Interviewer: The target is a cold-shock protein from Alphaproteobacteria: MAMGTVKWFNPTKGYGFIKPDDGGPDVFVHISAVEKAGHDNLAEGARISYEPKSGRSGKVSAEDLRIE

The starting antibody Fv, numbered sequentially along each chain, is: VH: EVQLLESGGGLVQPGGSLRLSCAASGFTVSDFSLSWVRQAPGKGLEWVSSIFRYTGIIYYADSVKGRFTISRDNSKNTLYLQMNSLRAEDTAVYYCARLEATEGDTILDQPVWGQGTTVTVSS VL: QAVLTQPASLSASPGASASLTCTLRSGINVSYYEIYWYQQKPGSPPQYLLRYYSDSDKQQGSGVPSRFSGSKDASANAGILLISGLQSEDEADYYCMIIHDKSKVFGGGTKLTVL

Modelled complex:
């Protein structure tokens, strides 16, 4: 489980990015993960916990979101 | 113009069933997450259920889980609430709503509520 | 242990300001939540007023006068709806809402009377 801050999220495009607390590269987040957490959107600057997961392309995305 | 119009309310006995409809105009129901919210006479607002636009994931309030089913019919641009095993405490005005804002300044980016339909559960 | 608490009633004079609070229970922090505000007049459905996350991330509802504004009071763990220049038409019930634990959670509502 990792912690970060929502950098931006565009609900129309269906994705955004999280700035990790540990200073690593921005982590991709898809609207499907946001909806699984019960939200339609993520507010810029919101504190969020997530599980980083490697996808098919090797890209890391945020899953199992929880707004702190 | 963005509108939500509920129908299907009425008087029903405890243990009975009722299906509410919410016809949407000015937007497509599958493009937005939609909710049912109820208000008992003289009381506050209580969220009942939501269906999300992208995944179709559904959440229910604990008070209605196992008894109520939210669904949508994209061909009719309509949201439904099937209510089974009705109880007196389900008596309320039921609203269909888009509850969350999205970014932007347009009417499509803002919450909108229907007019409500009244459900009375009484013997 | 309600997730959101609003005072049941509030009175203020025409032309004055009213500050309506929406307090989150201990264990959850207002700084992390978008606060939605709705107005409901008797016999009518609720209507959207505004949402507030931060001064840089907020939204005024279409047609809602600028005298309605949102804020947060971190020391009180509360969202705030401020209505300045009160008019008799502002007499209504006011509800806050957050998304918590996958649920949409409403406060109990505040009846605002303009005397």

Designer: All structures and binding effects here are model predictions, so experiments might show something different.

Interviewer: What does light-chain K102S, in CDR-L3, do?

Designer: Predicted affinity falls sharply. The lysine only grazes target K36, A37 and G38, yet with serine the model cannot place the antibody reliably. Such faint contacts do not explain so large a loss.

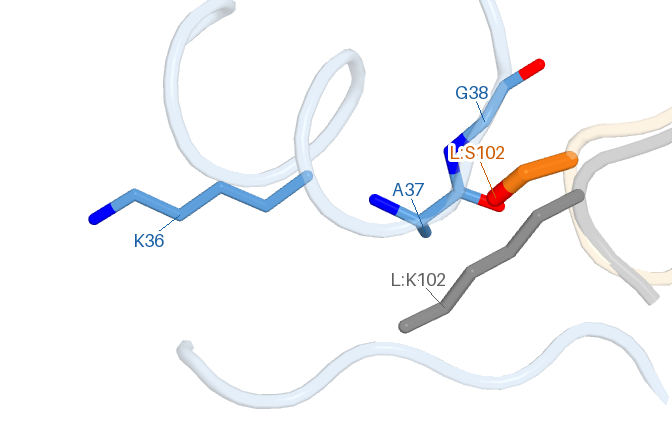
Light-chain K102S is overlaid on the baseline pose, with the old side chain gray, the new one orange, and target K36, A37 and G38 blue. Throughout, dashed lines are the polar contacts of just the one model drawn; the description keeps to bonds found in a majority of the models.

Interviewer: And heavy-chain A101L, in CDR-H3?

Designer: The predicted effect is strongly negative. Alanine just brushes target N41, and the leucine variant has no dependable pose. The loop may lack room for a larger side chain.

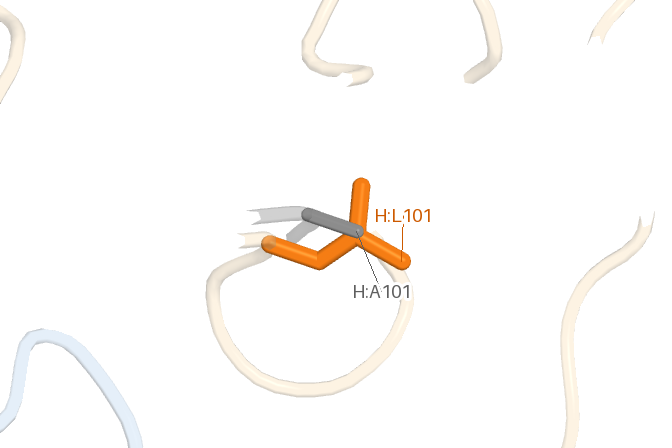
Heavy-chain A101L is overlaid on the baseline pose, with no target residue near enough to draw.

Interviewer: What about heavy-chain T55H, in CDR-H2?

Designer: It is expected to reduce affinity. Threonine rests against target S32 and E35, and hydrogen-bonds to E35 through both backbone and side chain. Histidine leaves the pose uncertain, perhaps because its ring cannot replace a small hydroxyl group so close to the target's helix.

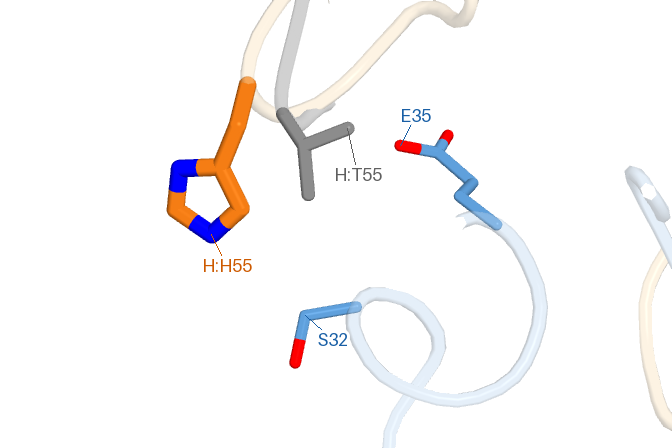
Heavy-chain T55H is superimposed on the baseline pose beside target S32 and E35.

Interviewer: How does light-chain Y53F, in CDR-L2, fare?

Designer: Predicted affinity is essentially unchanged. Phenylalanine keeps the packing against target A43, G45 and A46 but loses the hydrogen bond to the G45 backbone, suggesting that the hydroxyl adds little here. The baseline keeps tyrosine.

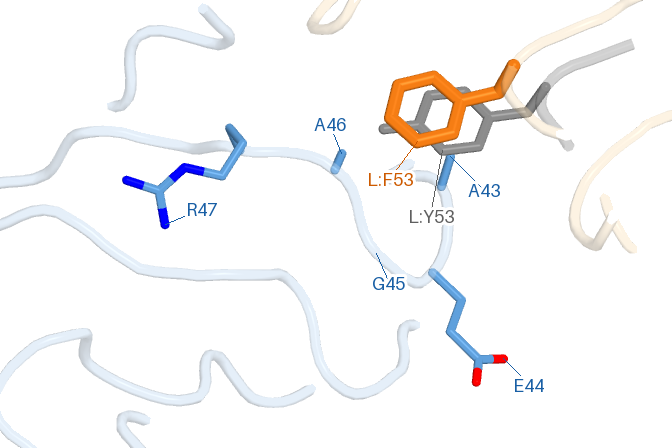
Light-chain Y53F is shown with target A43 through R47.

Interviewer: Suppose light-chain Y32N, in CDR-L1, comes with light-chain K102Y.

Designer: That variant is less likely to bind, by the model. Light-chain Y32 lies against target R47 and E68, while K102 skims the target's helix, and no clear pose emerges once both change. Losing the broad aromatic face at position 32 could be costly, but this step does not separate the mutations.

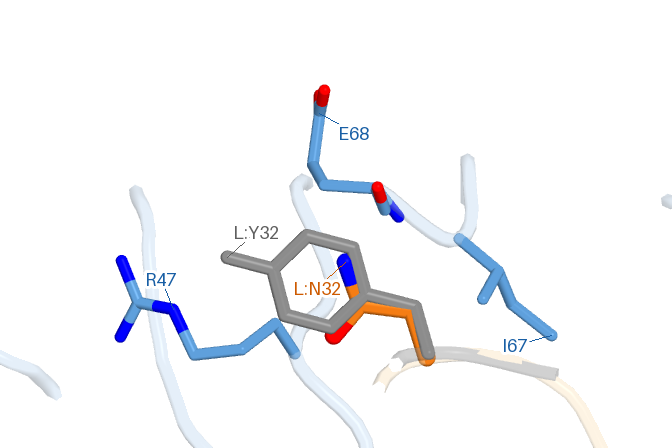
Light-chain Y32N is overlaid on the baseline pose near target R47, I67 and E68.

Interviewer: What happens with heavy-chain S33H, in CDR-H1?

Designer: Predicted affinity falls steeply. Serine hydrogen-bonds to target D40, whereas the histidine variant cannot be positioned with confidence. Histidine can also donate a hydrogen bond, so its size or geometry is the likelier problem.

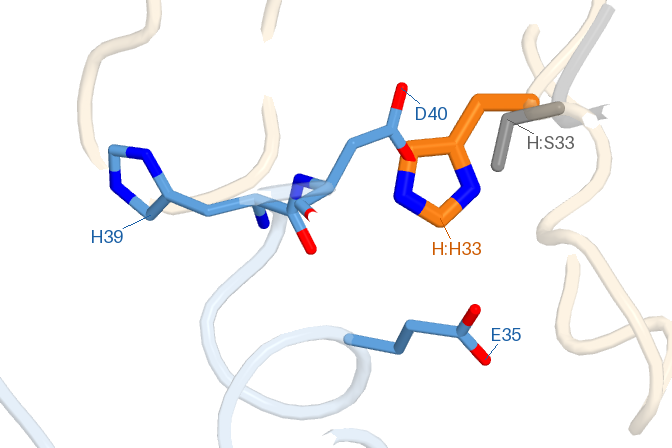
Heavy-chain S33H is placed on the baseline pose with target E35, H39 and D40.

Interviewer: And heavy-chain S33W, at the same position?

Designer: This too is expected to reduce affinity greatly. Tryptophan removes the hydroxyl that bonds to target D40, and again there is no reliable pose. Both results suggest a tight space suited to a small polar side chain.

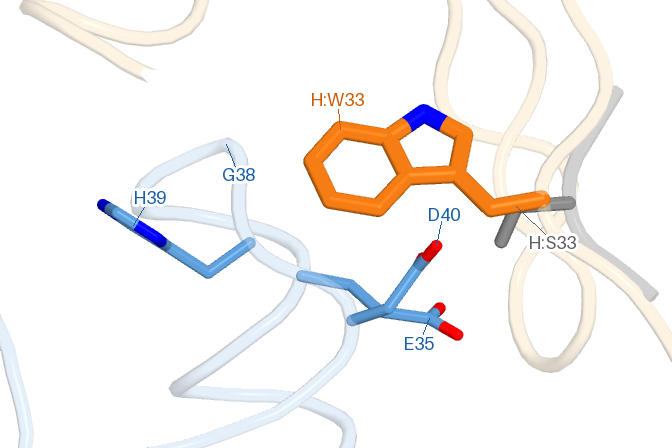
Heavy-chain S33W is placed on the baseline pose with target E35, G38, H39 and D40.

Interviewer: What does light-chain Y33H, in CDR-L1, do?

Designer: Predicted affinity rises, and the mutation joins the baseline. Tyrosine has no consistent contact with the target here, while histidine settles against target I67. The smaller ring may fit more easily beside that hydrophobic side chain.

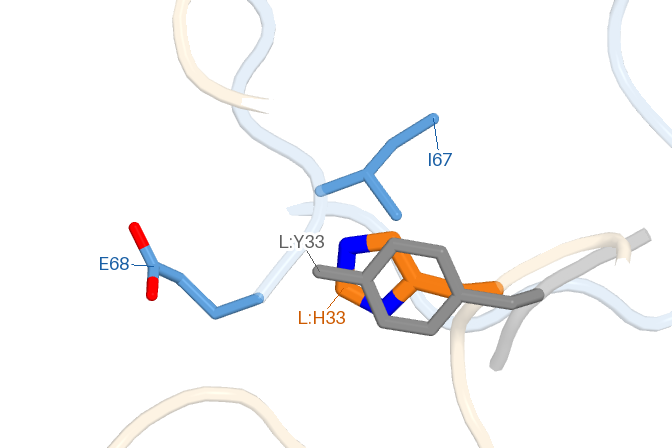
Light-chain Y33H is shown beside target I67 and E68.

Interviewer: How about heavy-chain E103D, in CDR-H3, with light-chain I99T, in CDR-L3?

Designer: The predicted effect is strongly positive, and both enter the baseline. Heavy-chain E103 sits near target E44, another negative charge, whereas the shorter aspartate hydrogen-bonds to target T12. Light-chain position 99 touches target H39 before and after.

Elsewhere, light-chain K104 gains a salt bridge with target D40, light-chain E34 a hydrogen bond to target N41, and light-chain Y53 one to the target's E44 backbone. Packing is lost between heavy-chain E100 and target D40, and between light-chain Y53 and target A46. Less repulsion and better polar pairing plausibly explain the gain, but neither mutation can be credited alone.

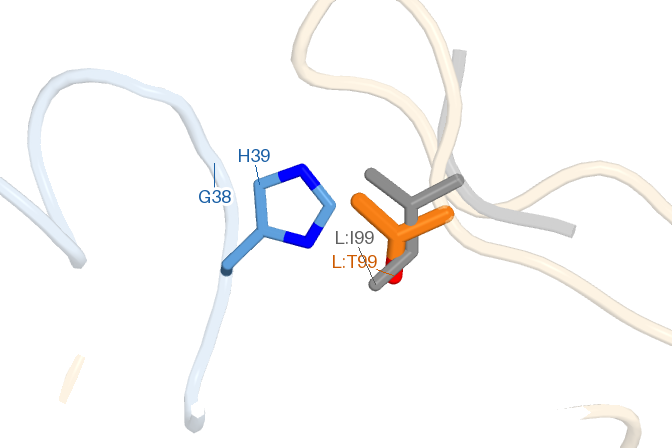
Light-chain I99T is shown beside target G38 and H39.

Interviewer: What comes of heavy-chain T55N together with light-chain H33Y?

Designer: By the model, that variant is far less likely to bind. It replaces the threonine bonded to target E35 and the histidine touching target I67, and its pose is unresolved. Asparagine may not reproduce threonine's bonding geometry, though undoing the favorable light-chain mutation could contribute too.

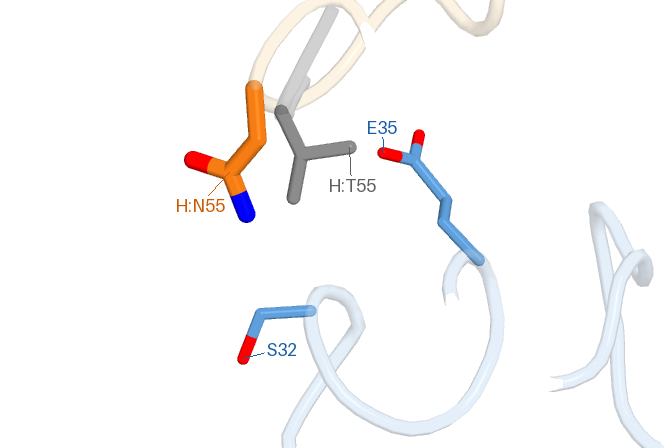
Heavy-chain T55N is superimposed on the baseline pose near target S32 and E35.

Interviewer: And heavy-chain T55R with light-chain H33Y?

Designer: Predicted affinity falls a long way. Arginine still touches target S32, but loses the hydrogen bonds to E35 and brings a positive charge near target K36. The restored tyrosine does reach target I67 this time.

Heavy-chain I57 and Y59 pick up contacts with target E35, while light-chain N29 and E34 lose their hydrogen bonds to target E68 and N41, respectively. Lost bonds and repulsion are plausible causes, although arginine is not tested alone.

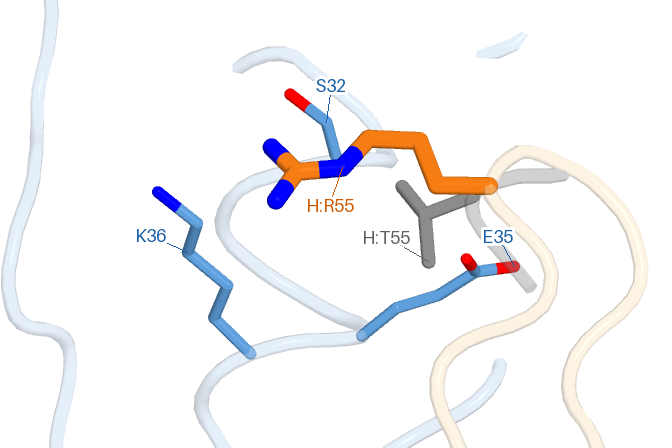
Heavy-chain T55R is shown with target S32, E35 and K36.

Interviewer: What about light-chain N29Y and H33I, both in CDR-L1?

Designer: Together they are expected to reduce affinity substantially. The backbone-to-backbone hydrogen bond from light-chain N29 to target E68 gives way to a glancing touch, and isoleucine loses histidine's contact with target I67. Hydrogen bonds to target T12 and N41 also disappear, despite some regained packing elsewhere, so the disturbance seems to spread beyond this loop.

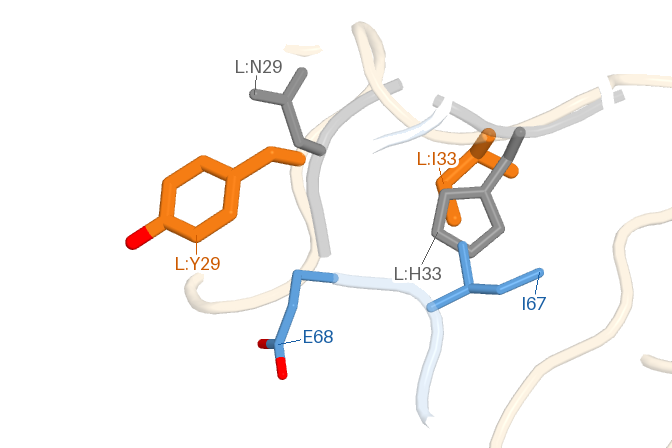
Light-chain N29Y and H33I are shown with target I67 and E68.

Interviewer: Suppose heavy-chain R53L, in CDR-H2, is paired with light-chain Y53D.

Designer: The predicted effect is very negative. In the baseline, the arginine hydrogen-bonds to the target's P11 backbone, while the tyrosine lies against target A43 and E44 and bonds to the E44 and A46 backbones. The variant has no trustworthy pose. Leucine's side chain cannot hydrogen-bond, and aspartate may repel E44, so either could be responsible.

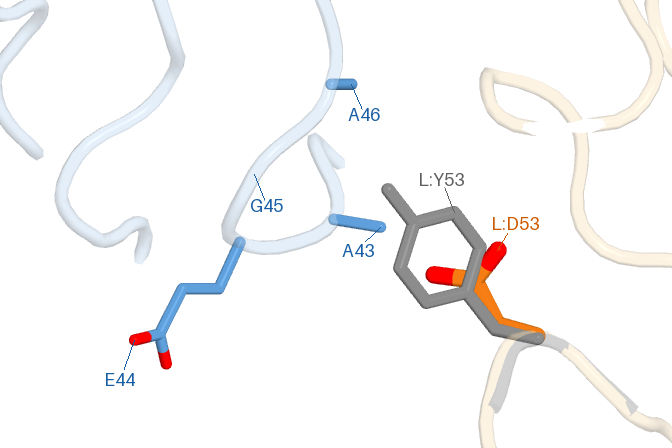
Light-chain Y53D is overlaid on the baseline pose beside target A43 through A46.

Interviewer: How does heavy-chain E100I, in CDR-H3, fare?

Designer: Predicted affinity falls. Glutamate sits near the like charge of target D40, and isoleucine replaces that apparent repulsion with packing. Contacts also form with target S32 and A37, but light-chain N29 loses its bond to target E68 and light-chain H33 leaves target I67. Those distant losses may outweigh the local relief.

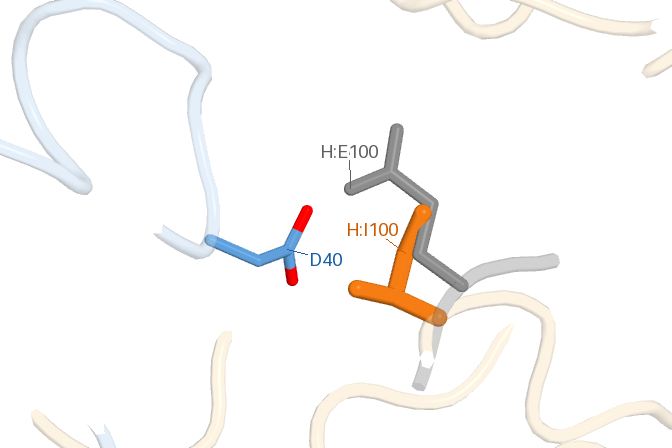
Heavy-chain E100I is shown next to target D40.

Interviewer: What happens with light-chain T99P?

Designer: It is expected to enhance affinity, so proline goes into the baseline. Threonine rests against target H39, while proline only skims G38 and H39. The contacts do not explain the gain, though proline might stiffen CDR-L3 in a useful shape.

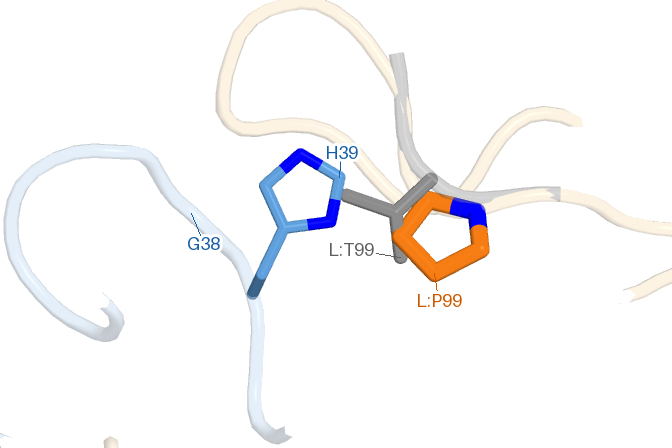
Light-chain T99P is shown with target G38 and H39.

Interviewer: And light-chain Y53L?

Designer: The model makes this variant less likely to bind. Leucine keeps contact with target A43 but loses the packing against E44 and the bonds to the E44 and A46 backbones. A new hydrogen bond from light-chain H33 to the target's E68 backbone apparently does not compensate. Since phenylalanine is tolerated in an earlier baseline, the aromatic ring may be what matters.

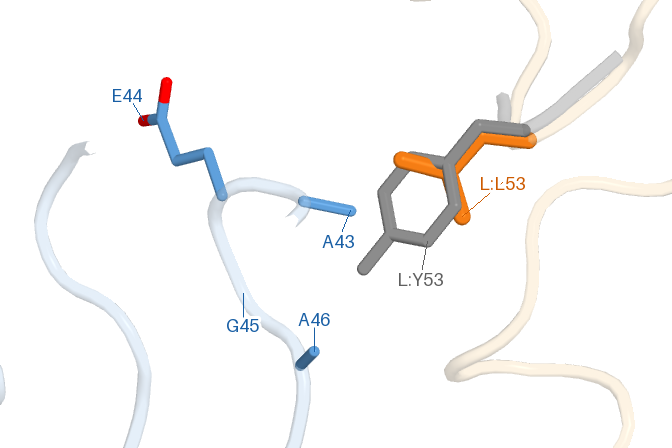
Light-chain Y53L is shown with target A43 through A46.

Interviewer: Which design comes out best overall?

Designer: The one carrying heavy-chain E103D with light-chain Y33H and I99P, whose predicted affinity is far above that of the start: VH: EVQLLESGGGLVQPGGSLRLSCAASGFTVSDFSLSWVRQAPGKGLEWVSSIFRYTGIIYYADSVKGRFTISRDNSKNTLYLQMNSLRAEDTAVYYCARLEATDGDTILDQPVWGQGTTVTVSS VL: QAVLTQPASLSASPGASASLTCTLRSGINVSYHEIYWYQQKPGSPPQYLLRYYSDSDKQQGSGVPSRFSGSKDASANAGILLISGLQSEDEADYYCMIPHDKSKVFGGGTKLTVL

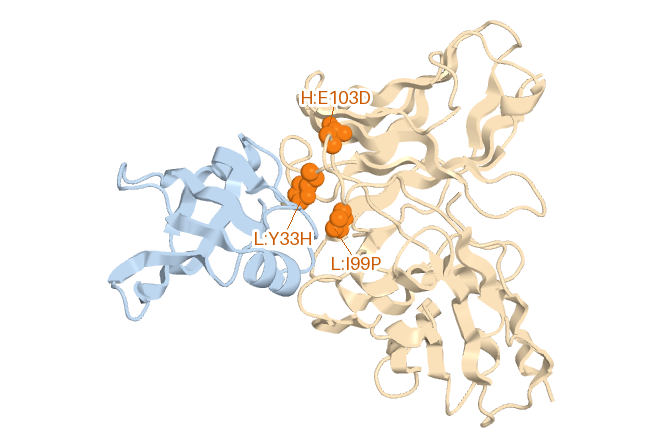
The whole final complex is shown with the target pale blue, the binder pale orange, and side chains that differ from the start as orange spheres.

Interviewer: So what does this target want from a binder?

Designer: The predictions favor close polar pairing with target E35 and D40. That means threonine at heavy-chain 55 for E35, with a small serine at heavy-chain 33 and a positive lysine at light-chain 104 for D40. Around them, heavy-chain F52, Y54, I57 and Y59 cover the target's helix and its flanks with aromatic and hydrophobic side chains, while heavy-chain R53 bonds to the target's P11 backbone.

On the light chain, they favor an aromatic ring at 53 against target A43 and E44, histidine at 33 beside target I67, and keeping N29 and Y32 near target E68. Light-chain P99 is favored despite little contact, as is heavy-chain D103, although its support comes from a paired step.

They argue against bulk at heavy-chain 33, 55 and 101, against removing the ring at light-chain 53, and probably against positive charge near target K36. Even residues that look dispensable or awkward, such as light-chain K102 and heavy-chain E100, are best kept, since the replacements tried lower predicted affinity.